Engineer: Which surface of the target does the binder cover?

Analyst: A helical stretch and a neighbouring patch of strands and loops, rich in prolines and aromatic side chains. The target is a bacterial Phage-Barnase-EndoU-ColicinE5/D-RelE like nuclease 3 domain-containing protein. Every structure and binding outcome here is computed, not measured.

Engineer: The target sequence is: MFKVKDPRGITVSLSRVCWNNHIIPEHPIMKHFHKEIKQTLEDPDCIFQSKISKTSHLYFRGHTHFKYGHFYLLVVVEIKVHHGYVKTSFPVYNLSKGGELLWKKD

The starting binder, a 63-residue minibinder, is: MRELTEEEKAAIKYQAKKFKKILASSPEEIEERKEAWLNRLSVSIRAMGLTTEEFLEEVKKYL

Predicted structure:
């Protein structure tokens, strides 16, 4: 569906298969937040290493929605050599503890 | 409780698969994993108009 560069210079892609067959079926609310995935990858508030998978990076960005209030969008990215591939995405009200902080806006 | 859409029912069925895996964990891990799982679904549960308890009852229908 798209490719963007994150603030560390890593190219991250979201495929149509991931969007249609993983994100939307598991998290239907995400049909409203396609643009927010791109924003979160390009301009995250922070990026953490996943505690569960060392090759997964967790991108978080705050958003405000008239119906859902303030939430963070989590985008889970699998890092392979020179590219990141979105694995899943969903909104959360509270940041969960990640592993190592890899990048922070500021 | 209102009638859930087919899309919402499908999402709950997806989550039931995850809950089955949580329930297969060792007894000492189940509660921590359940809390983490529910936290990750916090906005989605609210979007369905459900309480956490109502959401769990719907998930249990697919176990």
């Amino acid at each position: 569906m798209f490719k963007v560069k994150d603030p560390r210079g890593i190219t991250v892609s979201l495929s149509r298969v991931c969007w249609n067959n993983h994100i939307i079926p598991e998290h239907p609310i995400m049909k409203h937040f396609h643009k927010e995935i791109k924003q979160t990858l390009e301009d995250p508030d922070c990026i953490f290493q996943s505690k569960i998978s060392k090759t997964s990076h967790l991108y978080f960005r705050g958003h405000t929605h008239f119906k859902y209030g303030h939430f963070y969008l989590l985008v889970v990215v699998e890092i392979k050599v020179h590219h990141g591939y979105v694995k899943t995405s969903f909104p959360v009200y509270n940041l969960s503890k990640g592993g190592e902080l890899l990048w922070k806006k500021d | 409780m209102r009638e859930l859409t087919e899309e919402e029912k499908a999402a709950i069925k997806y989550q039931a698969k995850k809950f089955k895996k949580i329930l297969a964990s060792s007894p000492e891990e189940i509660e921590e994993r359940k809390e983490a799982w529910l936290n990750r679904l916090s906005v989605s549960i609210r979007a369905m108009g459900l309480t956490t308890e109502e959401f769990l009852e719907e998930v249990k229908k697919y176990l």

How do they meet?

Analyst: On binder helix 1, E7 and A11 rest on target P28, and Y14 on P25 and E26. Binder E7 and K18 form salt bridges with target K31 and E26, respectively. Helix 2 covers target I29, Y68 and F90 through Y93.

Engineer: The first step is W to F at position 37 in helix 2, where the tryptophan makes no lasting target contact. Is that likely to harm binding?

Analyst: No, it is predicted to help, so F37 enters the working design. It has no steady contact either, but binder Q15 gains a hydrogen bond to the target's E26 backbone, and binder V43 reaches target I29. The smaller ring may let the helices settle differently.

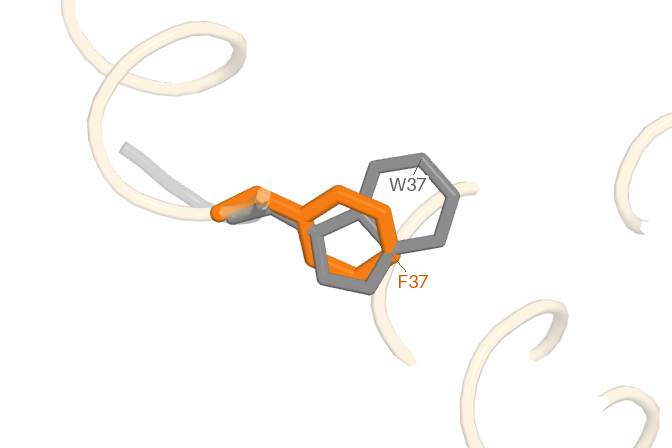
W to F at position 37, with no target residue near enough to draw; close-ups show the old side chain gray, the new orange and target residues blue. Each close-up shows one of several predicted models, with close polar atoms joined by dashes; only those that persist from model to model count as bonds in the text.

Engineer: Take Q to M at position 15, the glutamine bonded to that E26 backbone. Can this variant out-bind the working design?

Analyst: No, it falls far short in the prediction. Methionine only grazes E26, and binder V43 loses target I29. Without an amide, the side chain cannot donate that hydrogen bond, which probably helps anchor helix 1.

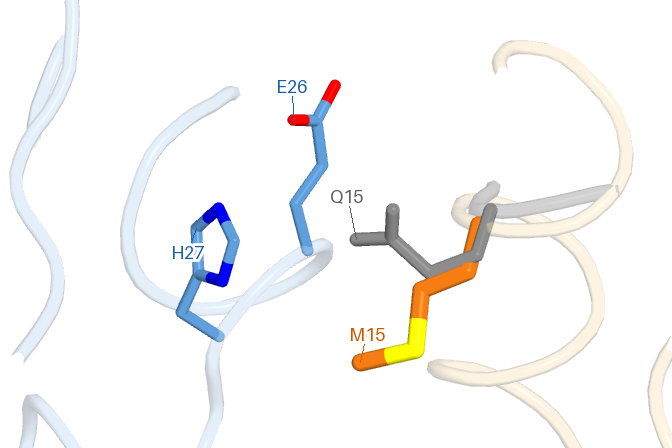
Q to M at position 15, beside target E26 and H27.

Engineer: Binder S44 in helix 2 just brushes target H27 and I29. Would S to N at position 44 tighten or loosen the grip?

Analyst: Loosen it considerably, as modelled. Asparagine does form a hydrogen bond to H27, but the extra bulk may cost more than that bond returns.

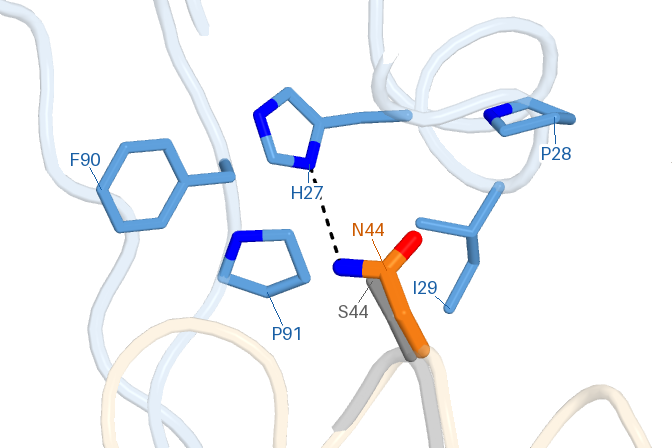
S to N at position 44, among target H27, P28, I29, F90 and P91.

Engineer: Characterise the outcome of Y to W at position 14, where tyrosine lies against target P25 and E26.

Analyst: Predicted binding is essentially unchanged, so Y14 stays. Tryptophan covers the same residues, suggesting either aromatic face serves. Elsewhere, binder S42 settles against target Y93 and binder R46 hydrogen-bonds to the backbone of target K67 and Y68, with no evident net benefit.

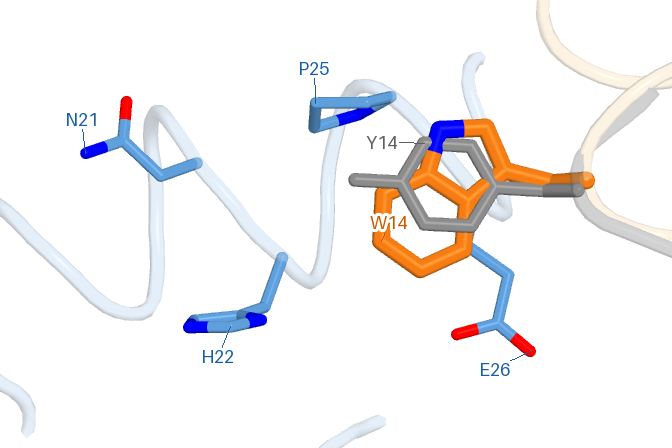
Y to W at position 14, near target N21, H22, P25 and E26.

Engineer: Is S to F at position 44 worth pursuing, given the serine's light contact with target H27 and I29?

Analyst: No, it is predicted to bind much worse. Phenylalanine hardly reaches I29, while binder V43 and A47 both lose their hold on that residue. The ring may push helix 2 out of place.

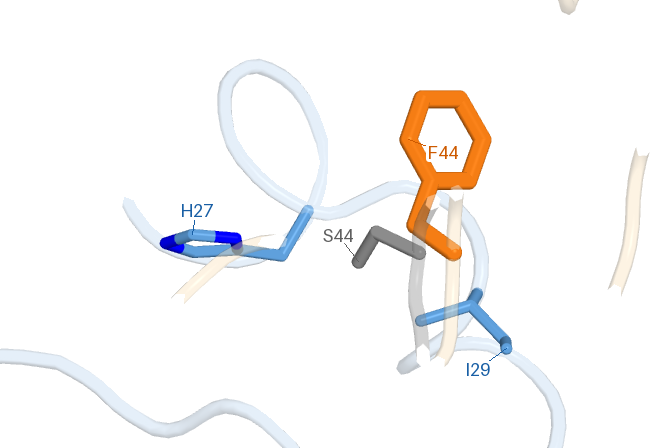
S to F at position 44, beside target H27 and I29.

Engineer: Binder V43 nestles among target I29, Y68, P91, V92 and Y93. Is V to N at position 43 likely to be harmful?

Analyst: Yes, severely so in the prediction, which gives no reliable bound arrangement and hence no contacts to interpret. A polar amide is presumably a poor match for this largely hydrophobic pocket.

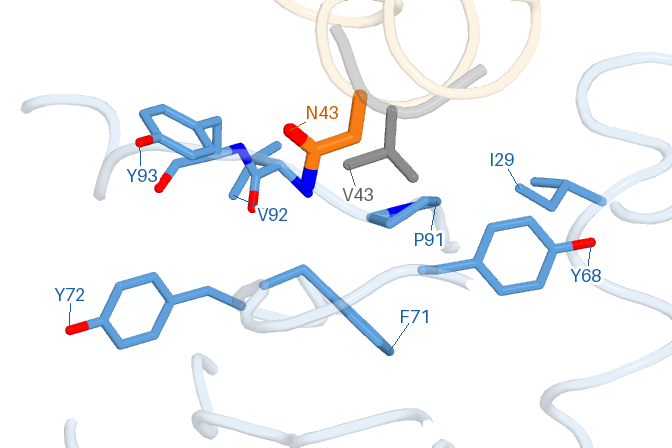
V to N at position 43, among target I29, Y68, F71, Y72, P91, V92 and Y93.

Engineer: With S to V at position 44, replacing the serine that skims target H27 and I29, can the variant beat the working design?

Analyst: No, its computed binding is far weaker, and its placement on the target is uncertain. Asparagine, phenylalanine and valine differ in chemistry but are all larger than serine, so space seems the likeliest limit.

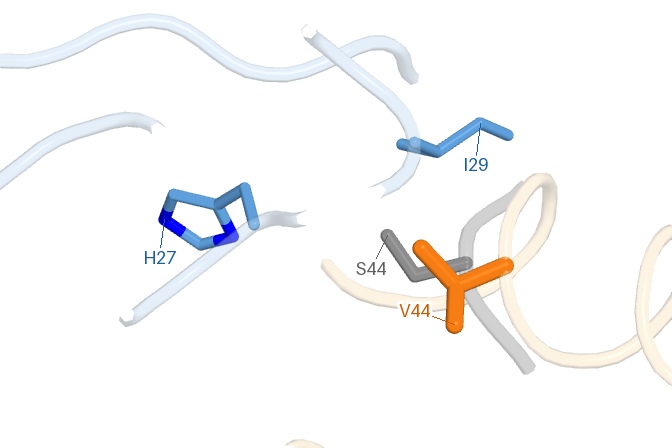
S to V at position 44, beside target H27 and I29.

Engineer: Would V to A at position 43, in the pocket formed by target I29, Y68 and P91 through Y93, tighten or loosen the grip?

Analyst: Loosen it sharply, by prediction, again without a trustworthy bound structure. Alanine is nonpolar but probably leaves a cavity. Together with the asparagine result, this suggests the pocket needs both valine's hydrophobicity and its shape.

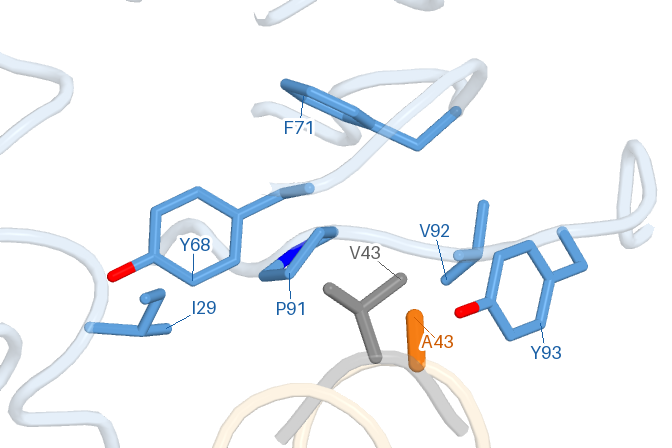
V to A at position 43, among target I29, Y68, F71, P91, V92 and Y93.

Engineer: Characterise L to Q at position 41 in helix 2, where leucine makes only glancing contact with target H27.

Analyst: Improved predicted binding, and Q41 joins F37 in the working design. Glutamine touches H27 just as lightly, so the contacts don't explain the gain. A polar side chain may simply suit this edge of the interface.

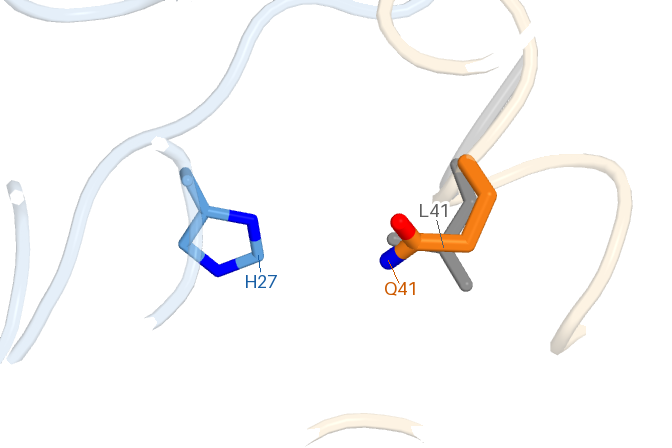
L to Q at position 41, beside target H27.

Engineer: Binder N39 scarcely meets target V92 and N94. Is N to H at position 39 worth pursuing?

Analyst: No, it is expected to bind worse. Yet histidine presses against target V92, N94 and S96 and hydrogen-bonds to the N94 backbone. The contacts offer no reason for the loss, and show that touching more need not help.

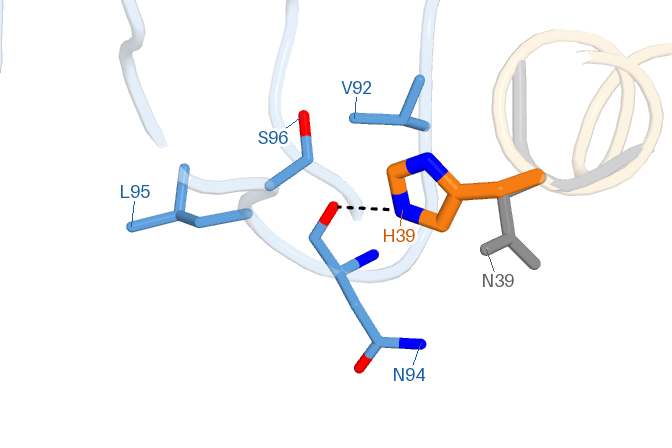
N to H at position 39, near target V92, N94, L95 and S96.

Engineer: In the working design, binder R46 leans on target Y93. Is R to P at position 46 likely to hurt binding?

Analyst: No, it is predicted to be beneficial, and P46 is carried forward. Proline only brushes Y93, and binder V43 and A47 lose target I29, so contacts don't account for it. Proline often bends or ends a helix and might reshape this stretch favorably, but that is conjecture.

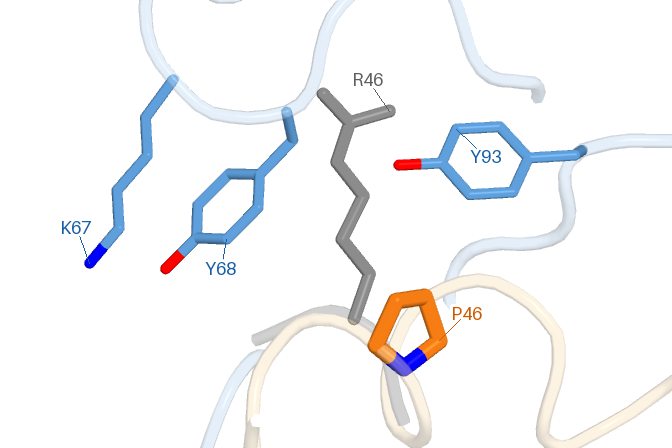
R to P at position 46, near target K67, Y68 and Y93.

Engineer: Consider A to L at position 11 in helix 1, where alanine sits on target P28. Can that out-bind the working design?

Analyst: No, it is predicted to fall well behind. Leucine still meets P28, and binder Q41 gains a hydrogen bond to target H27, but binder E7 loses its contact with P28. The longer side chain probably props helix 1 away from the surface.

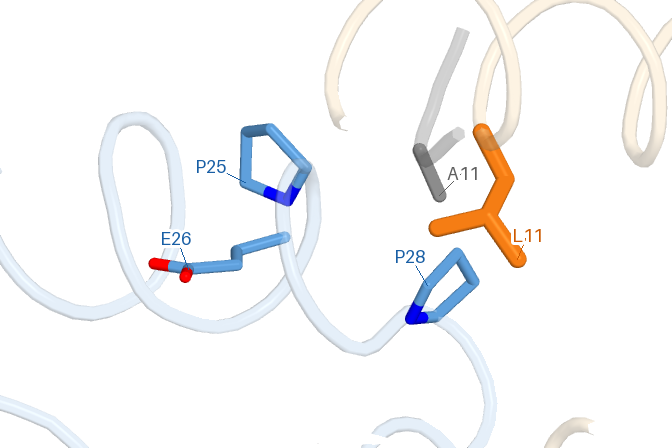
A to L at position 11, near target P25, E26 and P28.

Engineer: Binder A47 in helix 2 rests against target Y68. Would A to I at position 47 tighten or loosen the grip?

Analyst: Loosen it greatly, according to the prediction. Isoleucine keeps Y68 and adds target I29, but its branched bulk may prevent the helix from seating closely.

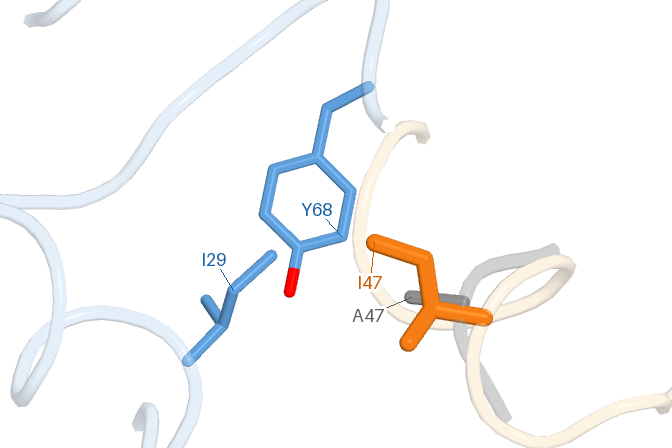
A to I at position 47, beside target I29 and Y68.

Engineer: Characterise A to S at position 47, the same alanine against target Y68.

Analyst: Impaired predicted binding, though less so than with isoleucine. Serine keeps the Y68 contact and is close in size, but its hydroxyl finds no hydrogen bond on the target and probably suits this spot less than a plain methyl.

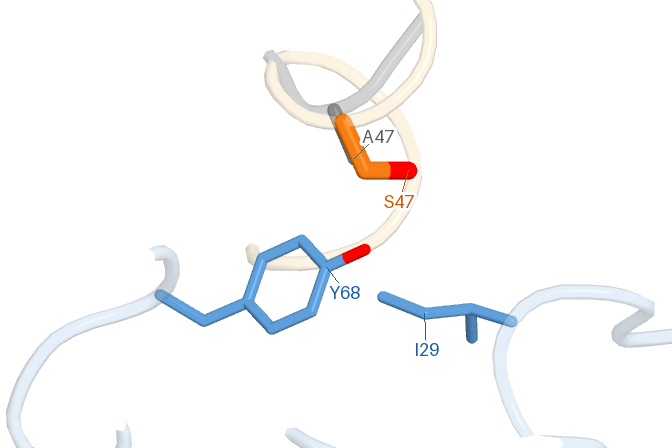
A to S at position 47, beside target I29 and Y68.

Engineer: Binder R2 lies in a loop with no persistent target contact. Is R to A at position 2 worth pursuing?

Analyst: No, its modelled binding is worse. Alanine makes no steady contact either, and binder N39 even gains a hydrogen bond to the target's N94 backbone. The interface doesn't explain this; an effect on the binder's charge or fold is possible.

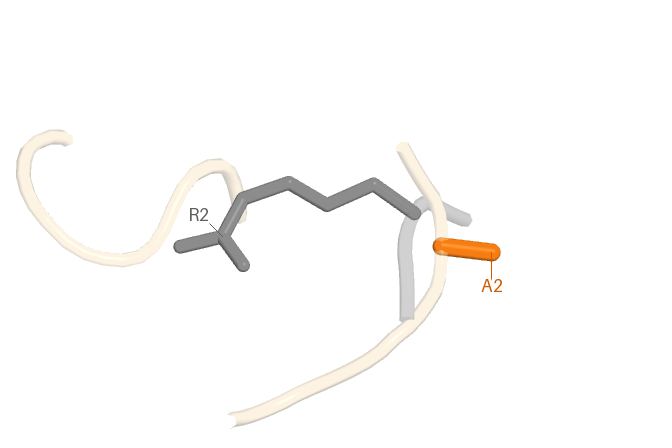
R to A at position 2, with no target residue near enough to draw.

Engineer: Is A to L at position 47, replacing the methyl that meets target Y68, likely to be harmful?

Analyst: Yes, the predicted loss is large. Leucine contacts target I29 and Y68, and binder K18 comes to lie against target E26. As with isoleucine, the added bulk seems to outweigh the added contacts.

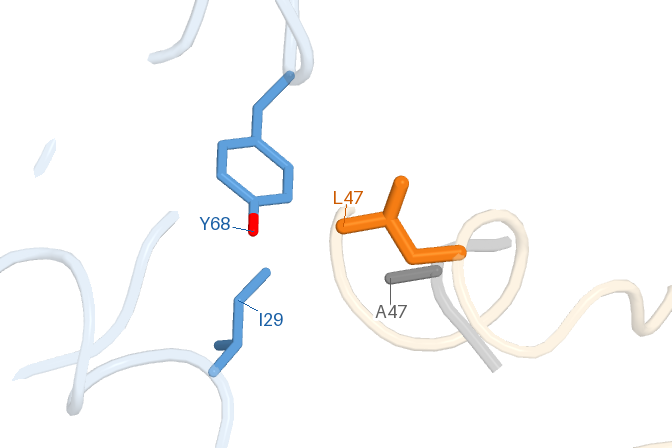
A to L at position 47, beside target I29 and Y68.

Engineer: Which design is best overall?

Analyst: The one carrying three mutations: W to F at position 37, L to Q at position 41 and R to P at position 46. It is predicted to bind far better than the start, with a confidently modelled interface, although none of these new side chains makes substantial target contact.

Its sequence is: MRELTEEEKAAIKYQAKKFKKILASSPEEIEERKEAFLNRQSVSIPAMGLTTEEFLEEVKKYL

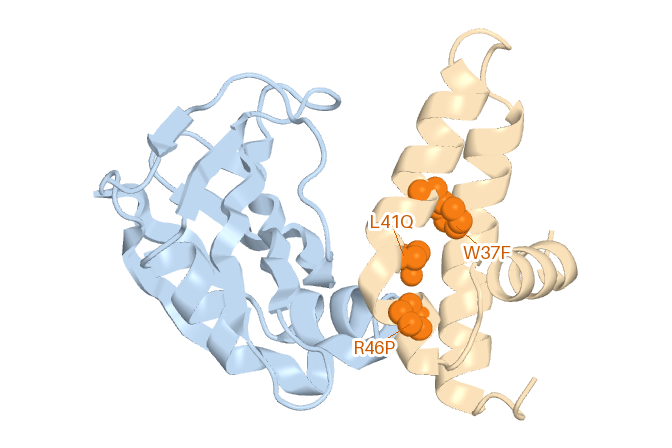
The whole final complex, with the target pale blue, the binder pale orange and the side chains that differ from the start as orange spheres.

Engineer: So what does this target want from a binder?

Analyst: On helix 1, the predictions favor a small A11 against target P28, an aromatic at position 14 over target P25 and E26, and Q15 hydrogen-bonded to the E26 backbone. The salt bridges from binder E7 to target K31 and binder K18 to target E26 are in the best design, though neither position was varied.

On helix 2, they favor V43 filling the pocket of target Y68, P91, V92 and Y93, a small serine at 44, and a small, nonpolar alanine at 47 against Y68. Binder R40 on target F90 and binder S42 on the Y93 backbone, also untested, complete that patch. F37, Q41 and P46 appear to help indirectly.

They disfavor extra bulk at binder positions 11, 44 and 47, a smaller or polar residue at 43, losing the amide at 15, histidine at 39 and alanine at 2. Close fit appears to matter more here than additional contacts.